# Antibody variants against a bacterial NIPSNAP domain-containing protein

The target, a bacterial NIPSNAP domain-containing protein (residues unprefixed): MSEEANVIQELRIYRFHPGQKKTFLKEFRKARLFMKKYGVTFVAAWENPDRDDEFIWMRSFADAKAREKAIEAYYGSPEWQKIVGRIRPTIRRREVRVMKELKVPARG

The starting Fv (heavy chain H: and light chain L:, each numbered sequentially): VH: EVQLQQSGAELVKPGASVKISCKASGYNFIDYLINWVKQSRGKSLEWIGYIDVLFVETNYNQRFKGKATLTVDKSSSTAYIQLNSLTSEDSAVYYCARQYWFDNYYLTYWGQGTSVTVSS VL: DIVMTQTTSSLSASLGDRVTISCRASQDIYNYINWYQQKPDGTVKLLLYYSWLLKSGVPSRFSGSGSGTDYSLTISNLEPEDIATYYCQQSYDYPLTFGGGTKLEIK

Backbone model:
């Protein structure tokens, strides 16, 4: 089987407590700065134009083993510890979809 | 290496209380939740609740409100469950288990379990 | 509360067999299901999470599948160390709930 079949991608959807999106984004920009250092690949982020309390983003990992190692390293990091107390309280609910890439060819 | 080390077996009388410890090592204790799970003899696993170590906030299964109290001591990286007003129905093995806060609610590492026997 | 049902409470199989353990949820749980192995000595280990993601260190003969309300754990090429009780657990909503367990025995 190809190495590419093991790539783990996560769609993450956060809903905030009222008025907390700006605080979250401020801390998330800091959080993003050290993702690569600890093996977390940031893919993209979006907002929902119809909701002021939602944030959607994706991250990826080479495989499930890399994901476990990266998560332990990232959330155990000194950098994370400096922001965790401000970023976690902003989030009321989170949803995670763990995904594998599906190739959809443009031509038949 | 992530480890959750629980205190030893307890033999107690009805009406008493017991406090079980769960000492964490090998990770940053405050970044995770500690869950507690009950298993009565020959029966399934029942989720008791969790404690968010960072904020010292609890979420209890309604079935265990008033029975169980979850606490933490951050300085010793230790979580506790206290069980009150014990009856024979509380005889079980009690597990602590770690959960990532930012991930799906799965219990990655478990303690070895603590047997509680309530005898008349 | 979301009820998790494992209708098979015990199951006998031979070494080398392929075994499938089923779990049904009382509502759609969107692949938020985890599987645990409890050895006879009481030790509990996470095997699979999010239906099909294998925990590091778990042999590849363990796999998971399903969708909606119906999920399964498959053990291929059964080995003696696989003697255990297997529990499913939904992680979609609180309270977290477990199936009743399926005890696997070797003939």
């Amino acid at each position: 089987m190809s190495e590419e079949a093991n790539v783990i991608q996560e769609l993450r959807i956060y809903r905030f407590h009222p008025g907390q999106k700006k605080t979250f984004l401020k801390e998330f920009r800091k959080a993003r700065l050290f993702m690569k250092k600890y093996g977390v690949t940031f893919v993209a982020a979006w907002e929902n134009p119809d909701r002021d309390d939602e944030f959607i983003w994706m991250r990826s990992f080479a495989d499930a083993k890399a994901r476990e190692k990266a998560i332990e390293a990232y959330y155990g990091s000194p950098e994370w510890q400096k922001i965790v107390g401000r970023i976690r309280p902003t989030i009321r609910r989170r949803e995670v979809r763990v995904m594998k890439e599906l190739k959809v060819p443009a031509r038949g | 290496e992530v480890q959750l080390q629980q205190s030893g077996a307890e033999l107690v009388k009805p009406g008493a209380s017991v406090k079980i410890s769960c000492k964490a090592s090998g990770y940053n204790f405050i970044d995770y939740l500690i869950n507690w799970v009950k298993q009565s003899r020959g029966k399934s696993l029942e989720w008791i609740g969790y404690i968010d170590v960072l904020f010292v906030e609890t979420n209890y299964n309604q079935r265990f409100k008033g029975k169980a109290t979850l606490t933490v001591d951050k300085s010793s990286s230790t979580a506790y469950i206290q069980l009150n007003s014990l009856t024979s129905e509380d005889s079980a093995v009690y597990y602590c288990a770690r959960q990532y806060w930012f991930d799906n609610y799965y219990l990655t590492y478990w303690g070895q379990g603590t047997s509680v026997t309530v005898s008349s | 509360d979301i009820v998790m049902t494992q209708t098979t409470s015990s199951l006998s199989a031979s070494l080398g067999d392929r075994v499938t353990i089923s779990c049904r949820a009382s509502q759609d749980i969107y692949n938020y299901i985890n599987w645990y192995q409890q050895k006879p000595d009481g030790t509990v280990k996470l095997l699979l999470y999010y239906s099909w993601l294998l925990k590091s260190g778990v042999p590849s003969r363990f796999s998971g599948s399903g969708s909606g309300t119906d999920y399964s754990l498959t053990i291929s090429n059964l080995e003696p160390e696989d003697i255990a009780t297997y529990y499913c657990q939904q992680s979609y909503d609180y309270p977290l709930t477990f199936g009743g367990g399926t005890k696997l025995e070797i003939k």

The structures and outcomes that follow are a model's predictions, plausible but never measured.

## 1. H:N28F

H:N28, in CDR-H1, hydrogen-bonds to Q81 on a target helix. Carrying H:N28F, the binder is predicted to attach more firmly, and this variant becomes the reference.

The ring lies against Q81, and burying that surface probably pays better than an exposed hydrogen bond. Elsewhere, H:D31 gains a hydrogen bond to W80, while L:Y32 and L:Y49 lose theirs to R97 and R67, respectively.

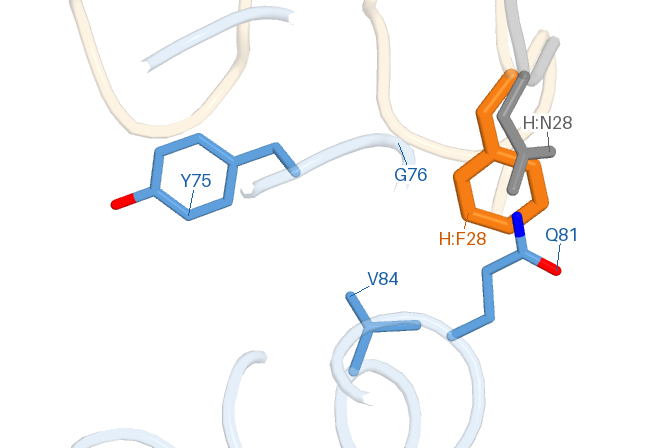
H:N28F beside Y75, Q81 and V84, with the old side chain gray, the new one orange and target residues blue. Throughout, dashed lines are the polar contacts of just the one model drawn; a bond that most other predictions lack is treated as absent in the text.

## 2. H:L54W+H:Y100M+H:D103Q

H:L54 in CDR-H2 rests on R88; in CDR-H3, H:Y100 touches Y75 and H:D103 forms a salt bridge with R67. The predicted effect of the combination on binding is unfavorable, so we drop it.

The tryptophan moves to V84 and G85, the methionine to I71 and E72, and the glutamine to I71. Losing the charge pair with R67 is a plausible cost, but the changes cannot be separated.

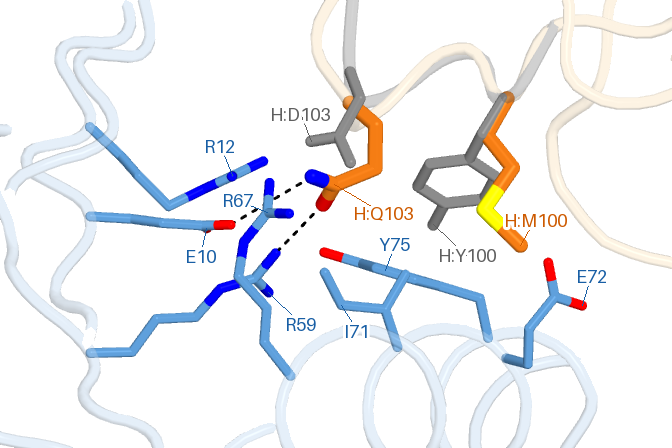
H:D103Q and H:Y100M near R67, I71, E72 and Y75.

## 3. H:F55V

H:F55, in CDR-H2, covers R88 and P89. As a variant of the reference, H:F55V is predicted to bind about equally well, and is not kept.

Valine makes no lasting target contact, while the H:D31 backbone picks up a hydrogen bond to R88. The ring appears dispensable.

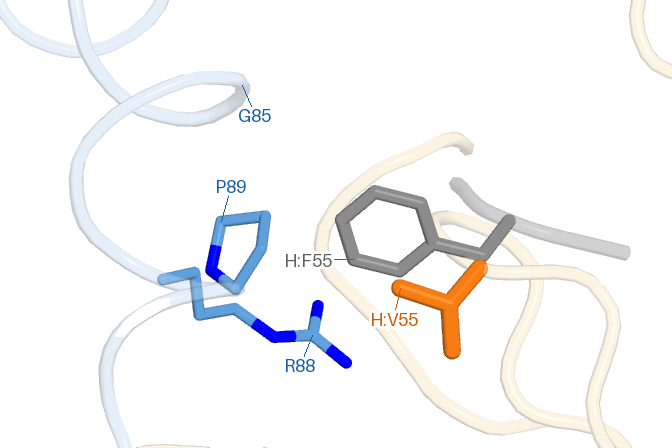
H:F55V beside G85, R88 and P89.

## 4. H:L33Q

H:L33, in CDR-H1, only grazes R88. Under H:L33Q, computed affinity hardly moves, and the leucine stays.

Glutamine does not settle on the target, though H:Y105 now engages R94. There was probably little here to lose.

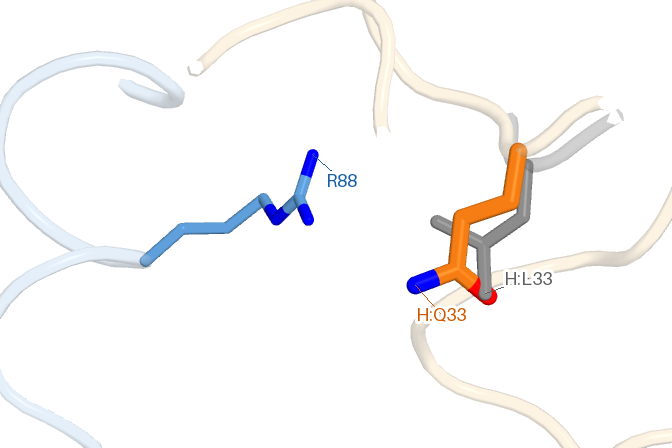
H:L33Q near R88.

## 5. H:Y105A

H:Y105, in CDR-H3, lies across the strand residues V96 and V98. Modelling H:Y105A suggests essentially unchanged binding, so the reference stands.

Alanine gives up those contacts, and the loop adjusts: H:F102 trades W80, R88 and I91 for I71, while H:W101 reaches W80. Either this compensates or the tyrosine contributes little.

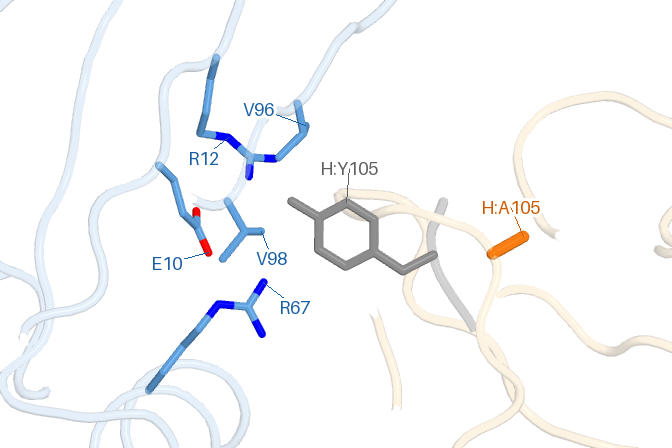
H:Y105A with R12, R67, V96 and V98.

## 6. H:Y100L+L:Y30D

H:Y100 leans on Y75, while L:Y30 in CDR-L1 has no stable partner on the target. The affinity prediction for this pair is an improvement, and both changes enter the reference.

Leucine keeps the Y75 contact with a smaller side chain, and the aspartate forms a salt bridge with R97. That new charge pair is an attractive explanation, but neither change is tested alone.

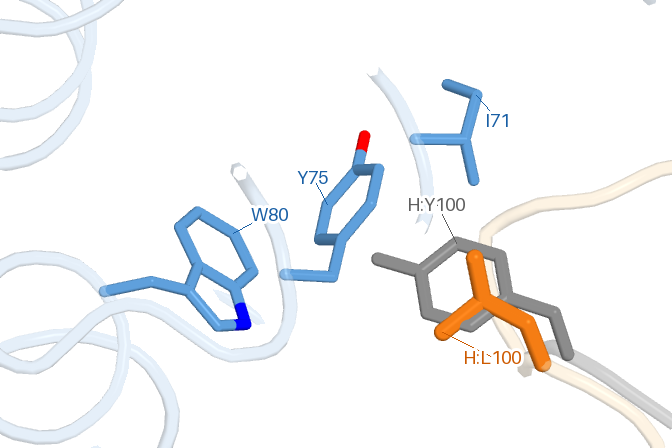
H:Y100L among I71, Y75 and W80.

## 7. H:W101Q

H:W101, in CDR-H3, nestles against R88, I91 and R94, with its backbone hydrogen-bonded to R94. With H:W101Q, the binder is expected to hold far less firmly, and we keep tryptophan.

Glutamine retains only R88, and H:D31 also loses W80 and R88. A flexible amide is probably a poor replacement for a flat ring between isoleucine and the aliphatic stems of arginines.

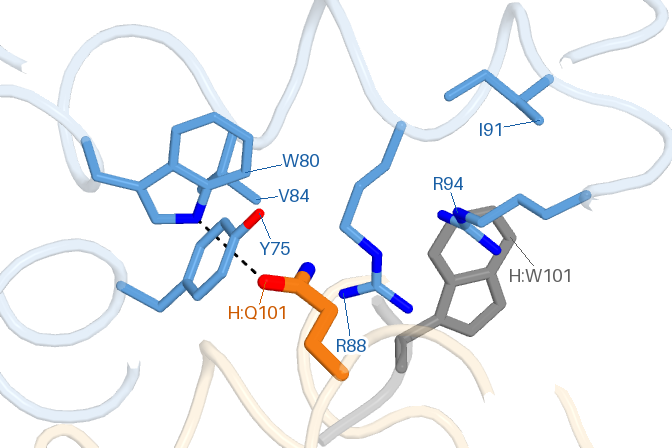
H:W101Q facing R88, I91 and R94.

## 8. H:D52Y+L:Y50F

H:D52 in CDR-H2 is salt-bridged to R88, and L:Y50 in CDR-L2 sits over R97 and V98. For these changes together, the computed verdict on binding is unfavorable, and neither is adopted.

L:F50 preserves the old contacts. H:Y52 touches and hydrogen-bonds to R88 but cannot balance its charge, which makes it the likelier culprit. L:L53 also slips off I8.

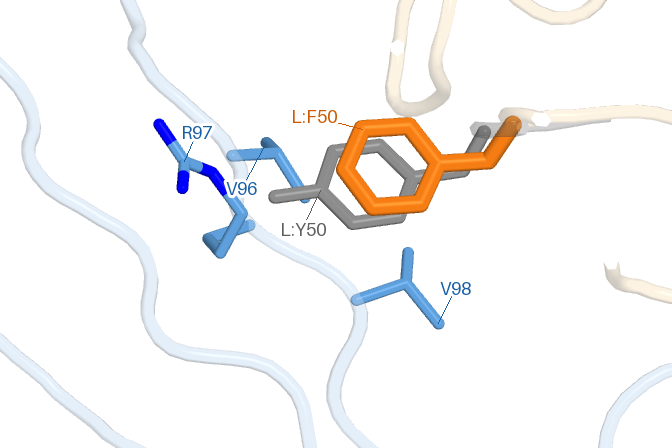
L:Y50F over V96, R97 and V98.

## 9. H:F28R+H:Y106H+L:L54V

H:F28 contacts Q81 and V84, H:Y106 in CDR-H3 hydrogen-bonds to R67, and L:L54 in CDR-L2 brushes A64. This variant is predicted to be a far weaker binder than the reference and is discarded.

The model cannot place it reliably on the target, so there are no new contacts to interpret. Replacing the useful ring at H:28 with a charge is suspect, but any of the changes could contribute.

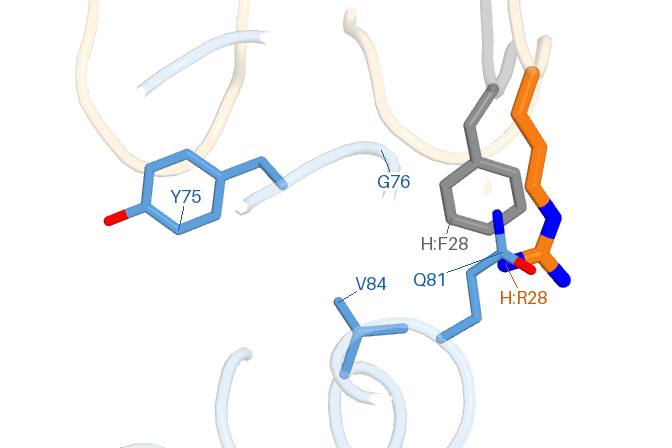
H:F28R near Y75, Q81 and V84.

## 10. H:D103E

H:D103 pairs with R67 but sits close to the like charge of E10. Under H:D103E, predicted affinity stays about level, and aspartate remains.

The longer acid keeps R67, adds a salt bridge to R59, touches I71 and makes a backbone hydrogen bond to R94. Either acid seems to suit this arginine-rich patch; the contacts do not explain why the additions bring no gain.

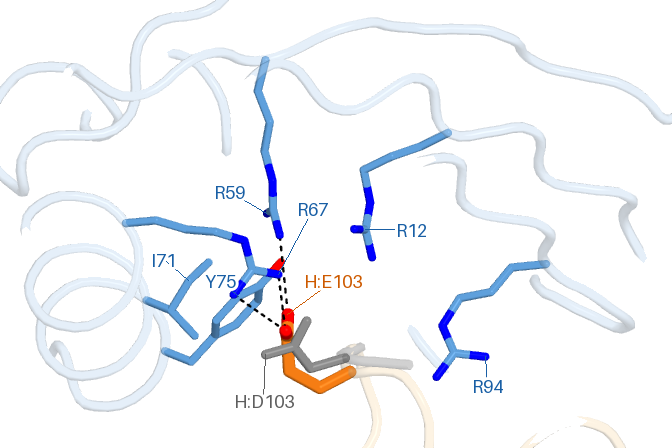
H:D103E among R59, R67, I71 and R94.

## 11. H:L100Y+L:L54R+L:S56N

H:L100 touches Y75 and L:L54 skims A64, while L:S56 in CDR-L2 meets E68 and hydrogen-bonds to it through the backbone. The calculation for this set suggests poorer binding, so the reference is unchanged.

The restored tyrosine contacts I71 and Y75, the arginine pairs with E4, and the asparagine adds K65 while keeping E68. L:L53 loses I8, but the otherwise richer contacts leave the decline unexplained.

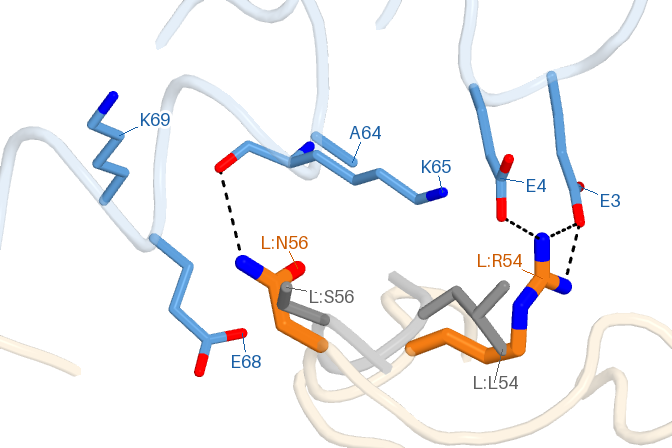
L:S56N and L:L54R near E4, A64, K65 and E68.

## 12. L:K55R

L:K55, in CDR-L2, lies along E68 and forms a salt bridge with it. The affinity forecast for L:K55R shows no real departure from the reference, and lysine stays for now.

Arginine keeps the salt bridge with less packing, so either cation appears to serve.

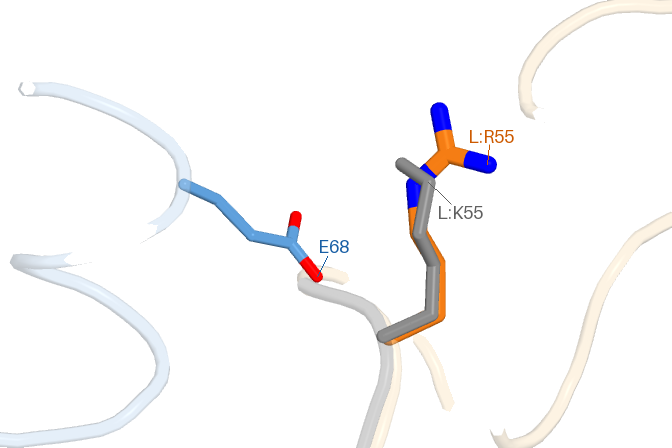
L:K55R opposite E68.

## 13. H:F55S+L:K55R+L:S91G

H:F55 rests against R88 and P89, L:K55 pairs with E68, and L:S91 in CDR-L3 makes no persistent target contact. Carrying all three changes, the binder is predicted to attach more firmly, giving a new reference.

Neither the serine nor the glycine holds the target, and the arginine only brushes E68. The gains lie elsewhere: H:D31 against W80, H:F102 against Y14, and a hydrogen bond from framework L:Y49 to E68. Since L:K55R alone is neutral, the other changes or their combination may let the loops seat better.

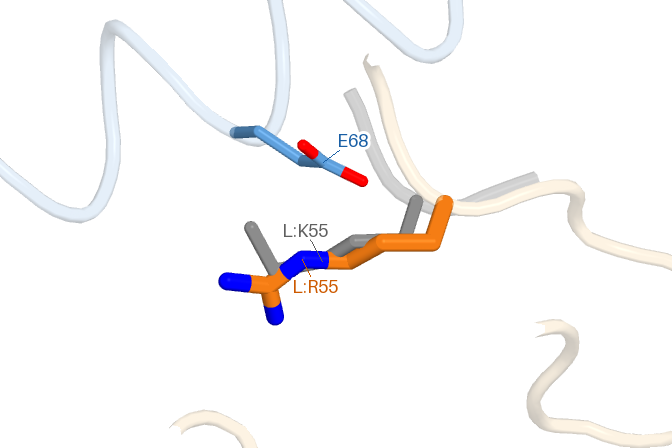
L:K55R, from the combined variant, beside E68.

## 14. H:D52W

H:D52 still forms its salt bridge with R88. H:D52W is judged strongly unfavorable for predicted binding and is rejected.

The indole lies against R88, but the charge pair is gone. As with tyrosine in variant 8, an aromatic seems unable to replace the compact acid, whether through lost charge or added bulk.

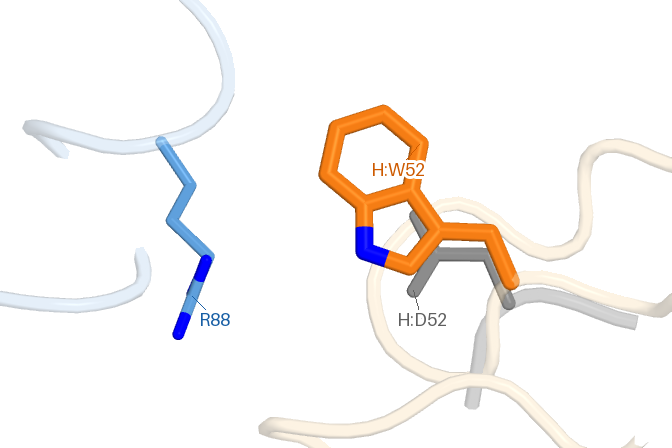
H:D52W against R88.

## 15. H:W101F

H:W101 fits against R88, I91 and R94, its backbone bonded to R94. Relative to the reference, H:W101F is computed to be an equally effective binder, and we retain tryptophan.

Phenylalanine preserves all these contacts, although L:Y49 loses its bond to E68. Set beside the glutamine result, this suggests the site needs a hydrophobic ring, but not specifically an indole.

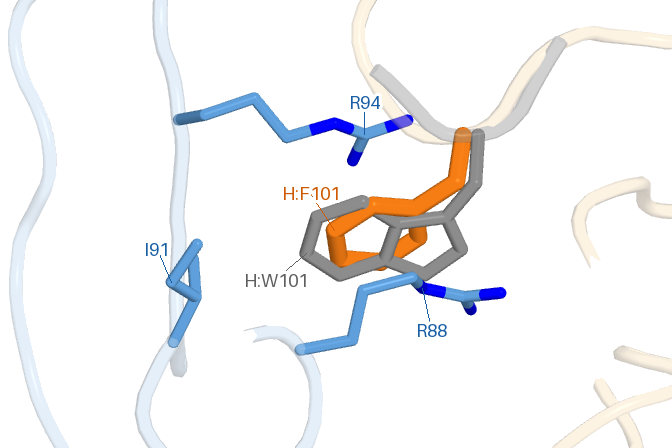
H:W101F against R88, I91 and R94.

## 16. H:D31N

H:D31, in CDR-H1, touches and hydrogen-bonds to W80 and forms a salt bridge with R88. Under H:D31N, modelled affinity rises, and the change joins the reference.

Asparagine keeps the W80 hydrogen bond and settles against Y75, giving up the salt bridge. A neutral amide is probably cheaper to bury beside these aromatics, and R88 still has H:D52 as a partner.

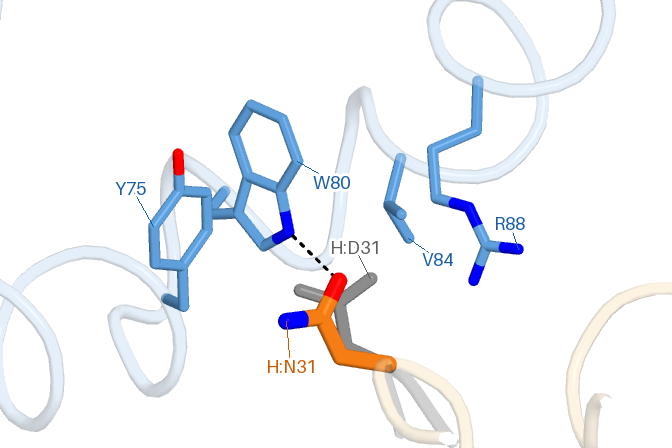
H:D31N among Y75, W80 and R88.

## 17. H:S55L+H:Y105P+L:Y92L

In the current reference, H:S55, H:Y105 and L:Y92 of CDR-L3 all lack sustained contact with the target. Modelling the three changes suggests better binding, and they are carried forward.

H:L55 reaches P89, while the other new side chains remain disengaged. The H:D103 backbone gains a hydrogen bond to R94 and L:L53 meets A64, though L:Y49 loses R67. Proline may steady CDR-H3, but no single change can claim the gain.

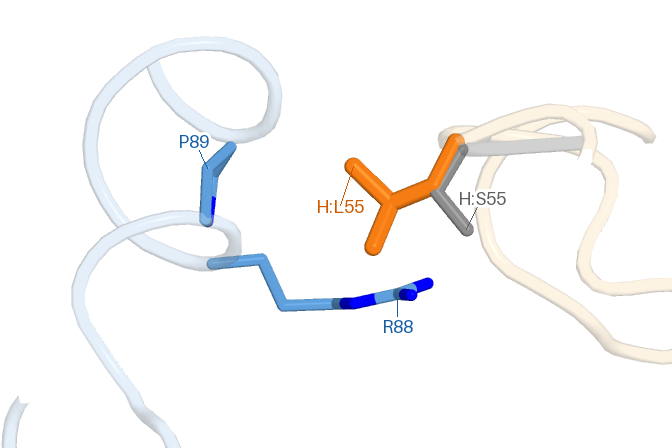
H:S55L beside R88 and P89.

## The resulting design

Variant 17 is the best overall, with a confidently modelled interface and far better predicted binding than the start. It carries H:N28F+H:D31N+H:F55L+H:Y100L+H:Y105P+L:Y30D+L:K55R+L:S91G+L:Y92L.

Its sequence: VH: EVQLQQSGAELVKPGASVKISCKASGYFFINYLINWVKQSRGKSLEWIGYIDVLLVETNYNQRFKGKATLTVDKSSSTAYIQLNSLTSEDSAVYYCARQLWFDNPYLTYWGQGTSVTVSS VL: DIVMTQTTSSLSASLGDRVTISCRASQDIDNYINWYQQKPDGTVKLLLYYSWLLRSGVPSRFSGSGSGTDYSLTISNLEPEDIATYYCQQGLDYPLTFGGGTKLEIK

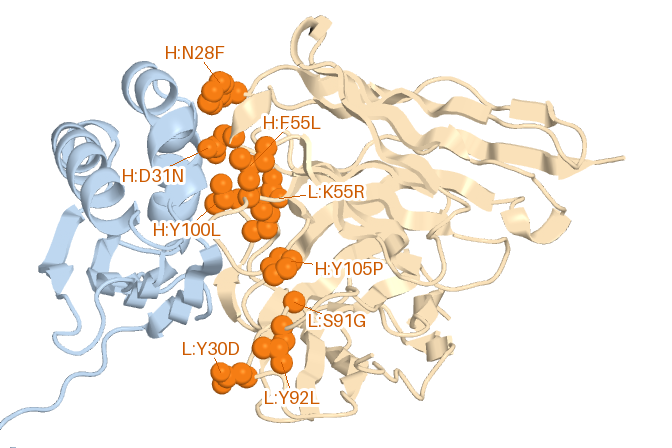
The final complex, with the target pale blue, the binder pale orange and side chains that differ from the start as orange spheres.

## What this target wants

The predictions favor an aromatic core in CDR-H3. Tryptophan or phenylalanine at H:101 lies against R88, I91 and R94, while H:F102, never varied, sits among Y14, Y75, W80, R88 and I91. Alongside, they favor phenylalanine at H:28 over W80, Q81 and V84, and a neutral amide at H:31 by Y75 and W80. Leucine at H:100 is accepted against Y75.

Around that core, the favored design matches charges: aspartate at H:52 for R88, either acid at H:103 for R67, and either lysine or arginine at L:55 for E68. It also pairs L:D30 with R97 and H:R98 with E72, and lays L:Y50 and L:W52 over the strand around V98, though these contributions are not isolated. H:33, H:55 and H:105 appear tolerant.

The predictions argue most clearly against glutamine at H:101 and a bulky aromatic at H:52. Arginine at H:28 and a neutral residue at H:103 are suspect only from combined changes. Extra contacts, even salt bridges, do not by themselves promise better predicted binding.